Antibody substitutions at the surface of the SurA PpiC domain

The surface this antibody covers is a patch of short helices, loops and strand residues, mixing exposed backbone with aromatic side chains. It belongs to the PpiC domain of the chaperone SurA from Pseudoalteromonas atlantica. The binder is an Fv, numbered sequentially along each chain.

Target: VAELKSRHILIKPSVILSDEKAEKMLTEFRKELLAGEADFAELAKEHSADPGSALRGGDLGWADPNVYVPAFRDTLQSLEVGEISQPVRSTHGWHLMQLMD

Starting design: VH: QVQLQQSGPRLVRPSQTLSLTCAISGDSVNNALYTWSWIRQSPSRGLEWLGRTYYFRQWVNDYAVSVKSRITVNPDTSRNQFTLQLNSVTPEDTALYYCARSPVGAFANPPPPFEYWGQGTLVTVSS VL: QSALTQPASVSGSPGQSITISCTGTSSDVGGYYFVNWYQQHPDKAPKVLLYENSKRASGVSSRFSGSKSGNTASLTISGLQAEDQADYHCSSSADETGAVFGGGTKLTVL

Co-folded model of the target and the binder:
Amino acid sequence: VAELKSRHILIKPSVILSDEKAEKMLTEFRKELLAGEADFAELAKEHSADPGSALRGGDLGWADPNVYVPAFRDTLQSLEVGEISQPVRSTHGWHLMQLMD
Amino acid sequence: QVQLQQSGPRLVRPSQTLSLTCAISGDSVNNALYTWSWIRQSPSRGLEWLGRTYYFRQWVNDYAVSVKSRITVNPDTSRNQFTLQLNSVTPEDTALYYCARSPVGAFANPPPPFEYWGQGTLVTVSS
Amino acid sequence: QSALTQPASVSGSPGQSITISCTGTSSDVGGYYFVNWYQQHPDKAPKVLLYENSKRASGVSSRFSGSKSGNTASLTISGLQAEDQADYHCSSSADETGAVFGGGTKLTVL
Repeated sequence: VAELKSRHILIKPSVILSDEKAEKMLTEFRKELLAGEADFAELAKEHSADPGSALRGGDLGWADPNVYVPAFRDTLQSLEVGEISQPVRSTHGWHLMQLMD
Repeated sequence: QVQLQQSGPRLVRPSQTLSLTCAISGDSVNNALYTWSWIRQSPSRGLEWLGRTYYFRQWVNDYAVSVKSRITVNPDTSRNQFTLQLNSVTPEDTALYYCARSPVGAFANPPPPFEYWGQGTLVTVSS
Repeated sequence: QSALTQPASVSGSPGQSITISCTGTSSDVGGYYFVNWYQQHPDKAPKVLLYENSKRASGVSSRFSGSKSGNTASLTISGLQAEDQADYHCSSSADETGAVFGGGTKLTVL
């Protein structure tokens, strides 16, 4: 299976950040990104809860998509190169992902 | 040249607190790229991850469920070290204790390996 | 006991190939989590042998290889040598953040 290069922003719900609000945050980020009004890497550095990628602008590098949880994997495999997904829920929280190559 | 140097008492009595220190050279305990773990080894249970500390926007601790009620792992940036405290020990806590560094894993690719290990400290819990 | 099952011991003669299994569940080895392997000689700390299921750590001989299928990861050592006599540990994730280890396998070179 071919590897995919991707990046993501993870928002984790908590006692002070509802599931609904986490999804809404990513919806707003996506809107700004599609309008050219934000930078994905900067949003990830500022907001992403994924410590392994946040400081690198959300970069997950090249990986076999089968290493990801099903919700993330299936969404990533459905994207065209350059496409930014809708917010996607996984056991980790809410993701906004982009296929880079 | 990352080195992890352990220190601490080797004999602890039941019900007391086990305390160990891991001093870091060649890296900084607040380096956001890495996590700092304690792992122990006994003949009956093999290797057992106990917990970690790391800095991501703030200090984060994660502990194994089996010891969560008794464990604390603390960073000390001024001394560039991190410590293990395990409360209310019993003879079942007798083990060879290691500290270790691991990269912070991306959400999709856990767990990263434990790259550097301390020399180990055999702690005996006995009256 | 650990969540991962390894045989307690395996043995082989110099020049042979041996395989050490590491069996978990769909929540660890069988899921998306990477499996790492460590070699531990007597009185020494473990050292990374393989990471990300099959990648060799720096300086590790190509005689060591790894694979994963279903709920089982495997470490294969080809061209067995006396210096390979050691304990071997597999690990995977316990809950996204922690590690779970196998019980360890003592390899004896005959």

All structures and binding effects here are computed, and experiments would be needed to confirm them.

Trial 1 makes heavy-chain A106D in CDR-H3, where alanine rests on target Gly52. Predicted binding is about the same, so alanine stays. Aspartate adds target Ser53 and a salt bridge to Arg56, but heavy-chain Tyr54 leaves target Pro51, so gains and losses may cancel.

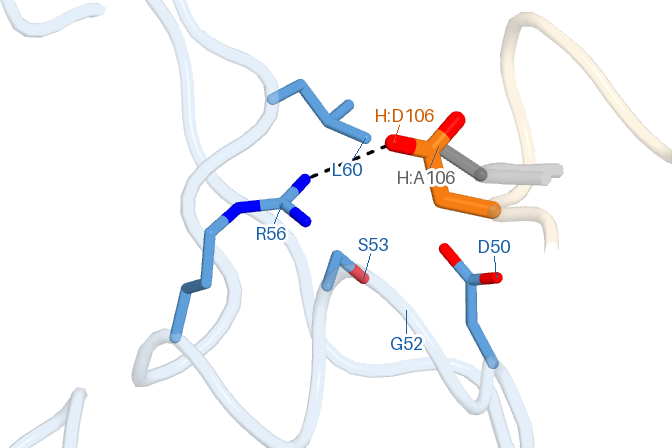
Heavy-chain A106D, with the old side chain gray, the new one orange and target residues, including Gly52, Ser53 and Arg56, blue. Here and below, any dashes link polar atoms that lie close in one sampled model; the discussion ignores those that don't recur across predictions.

Trial 2, light-chain Y32L, replaces a CDR-L1 ring lying against target Val67, Tyr68 and Val69. The variant is expected to bind about as well and is not kept. Leucine finds no lasting contact, suggesting that this patch contributes modestly.

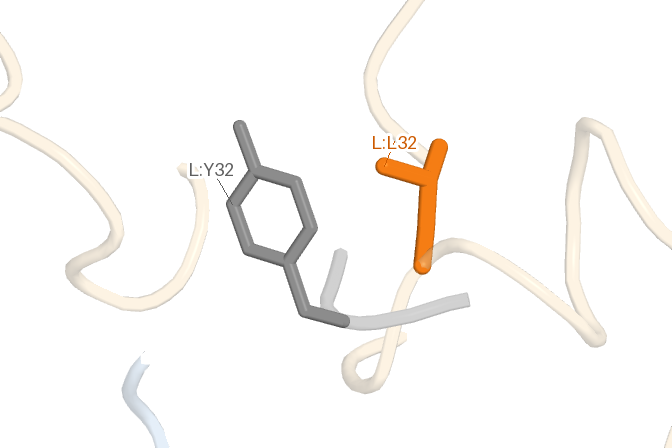
Light-chain Y32L, with the old binder overlaid on the new pose.

Trial 3 is heavy-chain P111N, at a CDR-H3 proline that does not engage the target. It is predicted to strengthen binding greatly and becomes the best design so far. Asparagine makes no stable contact either, but heavy-chain Arg57 gains a hydrogen bond to the backbone of target Ala44, and light-chain Glu96 a salt bridge to target Lys12. Removing a rigid proline may let the loops settle differently.

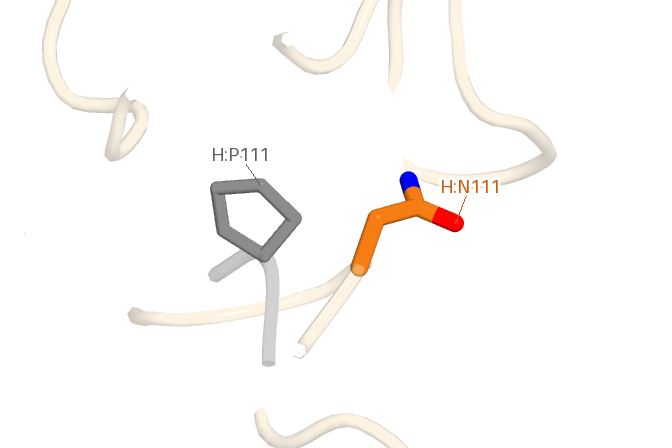
Heavy-chain P111N, with no target residue near enough to draw.

Trial 4 makes heavy-chain R57L in CDR-H2. The arginine touches target His47 and hydrogen-bonds to the backbone of Ala44, Lys45, Glu46 and Ser48. A much weaker binder is expected, and arginine stays. Leucine holds none of these contacts, probably because its side chain cannot donate hydrogen bonds to carbonyls at a helix end.

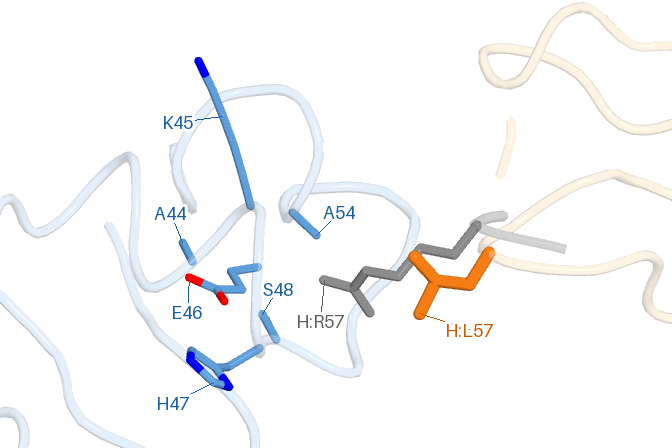
Heavy-chain R57L beside target Ala44 through Ser48.

Trial 5 combines heavy-chain G105K+F107Y in CDR-H3. The glycine's backbone bonds to target Gly52 and the phenylalanine's to Asp50, while the ring sits among target His8, Leu60, Tyr68, Phe72, His92 and His95. The pair is predicted to weaken binding and is dropped. Those contacts persist, but lysine approaches the like-charged target Lys12, and heavy-chain Ala108 loses target Tyr68. Repulsion or the added hydroxyl could be responsible.

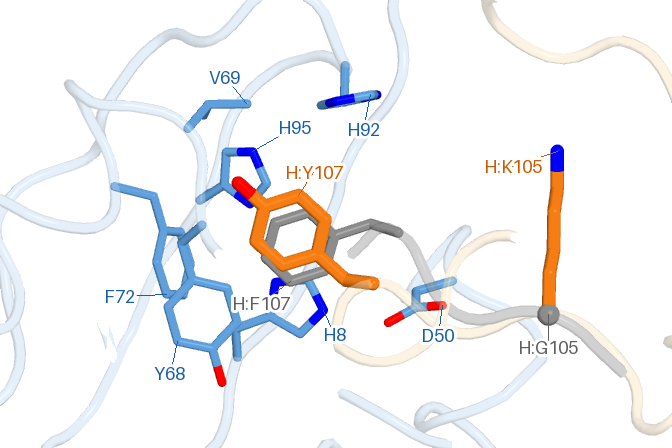
Heavy-chain G105K+F107Y with target His8, Asp50, Tyr68 and His92.

Trial 6, heavy-chain R57Y, again replaces the arginine that bonds to the target's helix end. Binding is predicted to weaken, so the substitution is set aside. Tyrosine touches and hydrogen-bonds only to target Lys45; a hydroxyl apparently cannot match arginine's spread of donors.

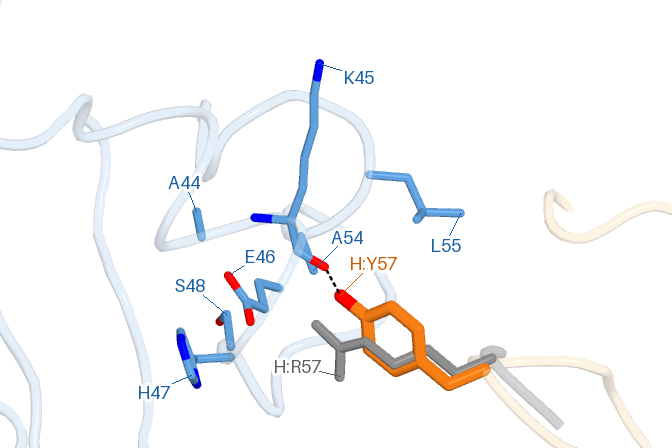
Heavy-chain R57Y near target Lys45, Glu46 and Ser48.

Trial 7 makes heavy-chain F107Y alone, at the ring in the target's aromatic pocket. This variant is expected to be a weaker binder, and phenylalanine remains. Tyrosine loses target Leu60, and heavy-chain Arg57 loses its bond to target Ala44. The pocket seems to accommodate the hydroxyl poorly, even without the lysine of trial 5.

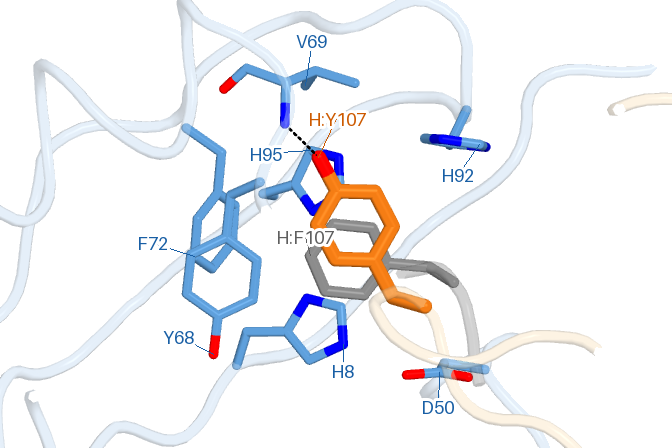
Heavy-chain F107Y among target His8, Tyr68, Phe72 and His95.

Trial 8, heavy-chain F107V, exchanges the same pocket ring for a branched side chain. It is predicted to weaken binding and is not carried forward. Valine touches target His8, Asp50 and His92 but misses Leu60, Tyr68, Phe72 and His95, probably leaving the pocket underfilled. The salt bridge from light-chain Glu96 also disappears.

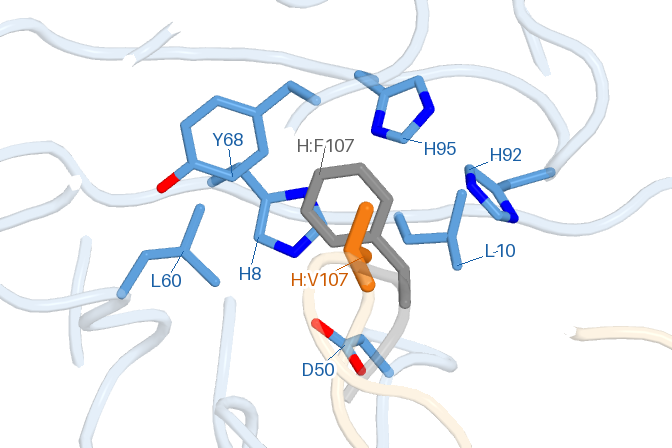
Heavy-chain F107V with target His8, Asp50 and His92.

Trial 9 is heavy-chain Y54M, where a CDR-H2 tyrosine only grazes target Pro51. Predicted binding hardly changes, and tyrosine stays. Methionine lies against the same proline, so a ring seems unnecessary here.

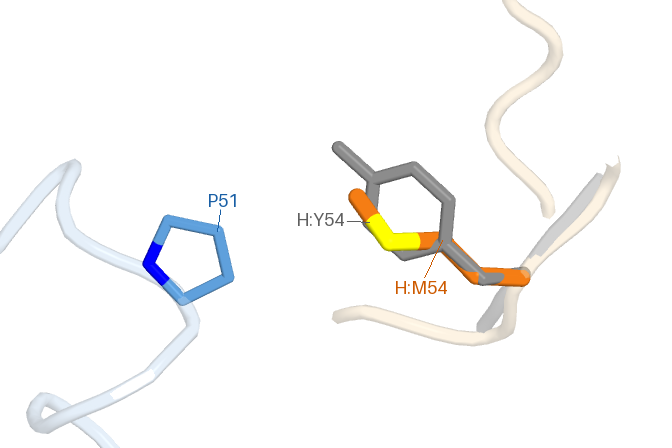
Heavy-chain Y54M beside target Pro51.

Trial 10, heavy-chain F56I, changes a CDR-H2 ring covering target Ala49, Pro51 and Ala54. The substitution is predicted to weaken binding sharply and is discarded. Isoleucine keeps target Pro51 and reaches Leu55 but loses the alanines. A flat ring likely fits these small residues better than a branched chain.

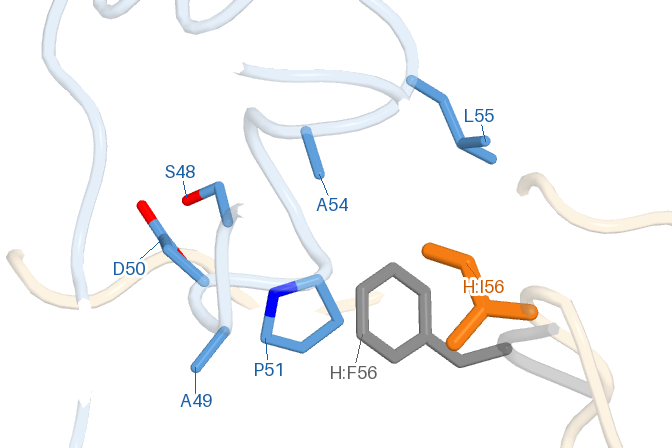
Heavy-chain F56I with target Ala49, Pro51, Ala54 and Leu55.

Trial 11 is heavy-chain R57N + light-chain E96D. The arginine bonds to the target's helix end, while the CDR-L3 glutamate pairs with target Lys12 and hydrogen-bonds to His92. A weaker binder is expected, so neither is kept. Both new side chains lose hold of the target, plausibly because they are too short, though their shares of the effect cannot be separated.

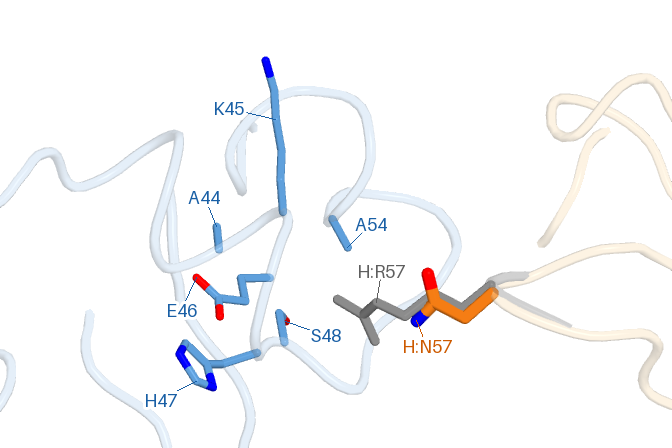
Heavy-chain R57N near target Ala44 through Ser48.

Trial 12 makes heavy-chain V104W, at a CDR-H3 valine resting on target Pro51. The result is expected to be a far weaker binder, and valine remains. Tryptophan still meets the proline, but hydrogen bonds vanish between heavy-chain Gly105 and target Gly52, and between heavy-chain Arg57 and target Ala44. Its bulk may push the surfaces apart.

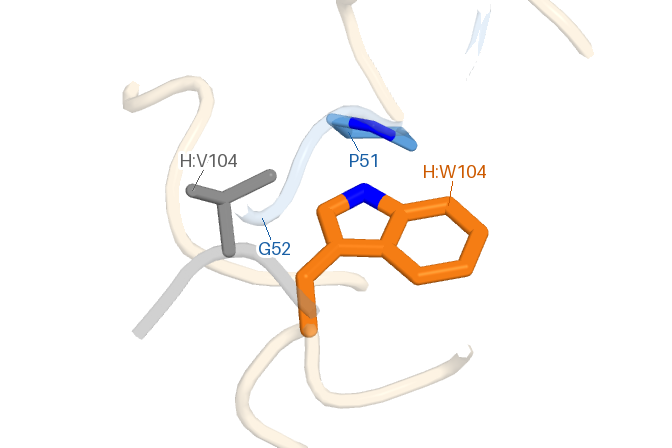
Heavy-chain V104W beside target Pro51 and Gly52.

Trial 13 is heavy-chain L33E + light-chain Y33T. The CDR-H1 leucine has no regular target partner, and the CDR-L1 tyrosine touches target His92. Together the substitutions are predicted to strengthen binding, and both enter the best design so far. Neither new residue settles against the target, so contacts do not explain the gain or show which one matters.

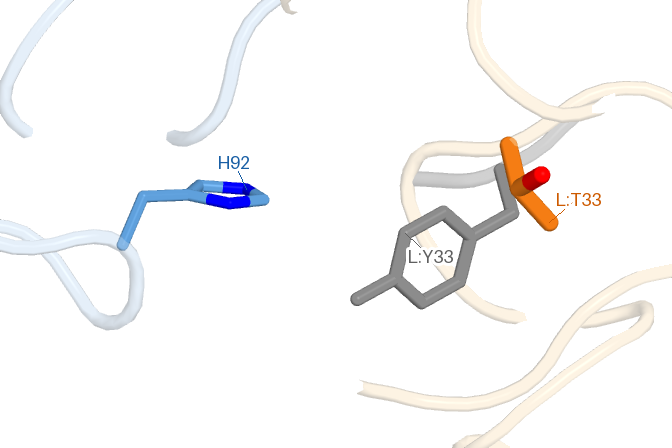
Light-chain Y33T with target His92.

Trial 14 is heavy-chain F107N + light-chain Y32S. The phenylalanine occupies the aromatic pocket, and the tyrosine now covers target Tyr68, Val69 and Pro70. Binding is predicted to weaken greatly, and the pair is dropped. Asparagine retains only target His92 and the backbone bond to Asp50. Serine touches target Tyr68 and Val69 and bonds to the former's backbone. Earlier single substitutions point to the emptied pocket as the likelier cause, but this trial does not isolate it.

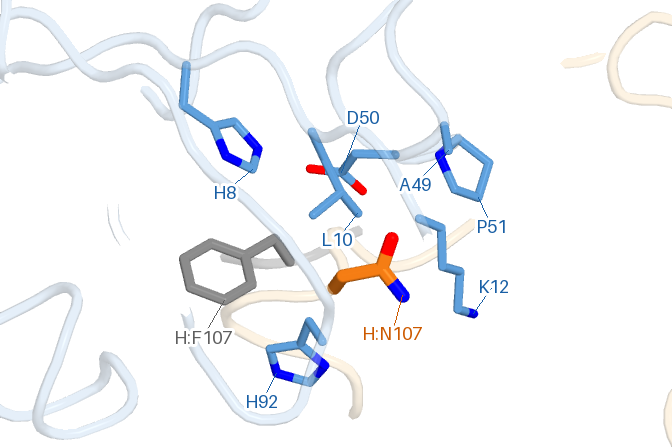
Heavy-chain F107N with target His8, Asp50 and His92.

Trial 15, heavy-chain A106T, returns to the alanine on target Gly52. This variant is expected to be a much stronger binder and is kept. Threonine also reaches target Ser53, while heavy-chain Phe107 trades contact with target Val69 for packing against Asp50. Aspartate reached that serine too, without benefit, so threonine may gain by adding contact without burying a charge, although the two were tried in different backgrounds.

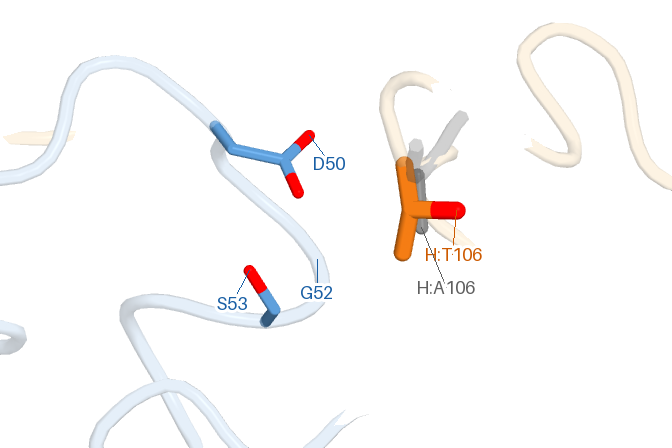
Heavy-chain A106T beside target Asp50, Gly52 and Ser53.

The best design overall carries heavy-chain L33E+A106T+P111N and light-chain Y33T. It is predicted to bind far more strongly than the start, and its interface is modelled with confidence.

Final design: VH: QVQLQQSGPRLVRPSQTLSLTCAISGDSVNNAEYTWSWIRQSPSRGLEWLGRTYYFRQWVNDYAVSVKSRITVNPDTSRNQFTLQLNSVTPEDTALYYCARSPVGTFANPNPPFEYWGQGTLVTVSS VL: QSALTQPASVSGSPGQSITISCTGTSSDVGGYTFVNWYQQHPDKAPKVLLYENSKRASGVSSRFSGSKSGNTASLTISGLQAEDQADYHCSSSADETGAVFGGGTKLTVL

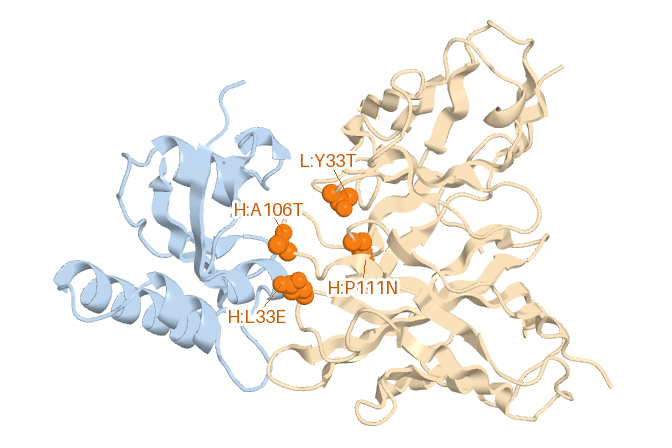
The final complex, with the target pale blue, the binder pale orange and side chains that differ from the start as orange spheres.

For this target, the predictions favor an interface carried by the heavy chain: Phe107 filling the aromatic pocket with a plain ring, Arg57 donating hydrogen bonds to the helix end, and Phe56 lying across the patch around target Pro51. Nearby they favor compact residues, namely heavy-chain Val104, Gly105 and Thr106, and away from the contact surface, asparagine over proline at heavy-chain position 111. Heavy-chain position 54 and light-chain position 32 appear more tolerant. The changes to avoid, all in the heavy chain, are a smaller or more polar residue at 107, loss of arginine at 57, a branched replacement for the ring at 56, and great bulk at 104.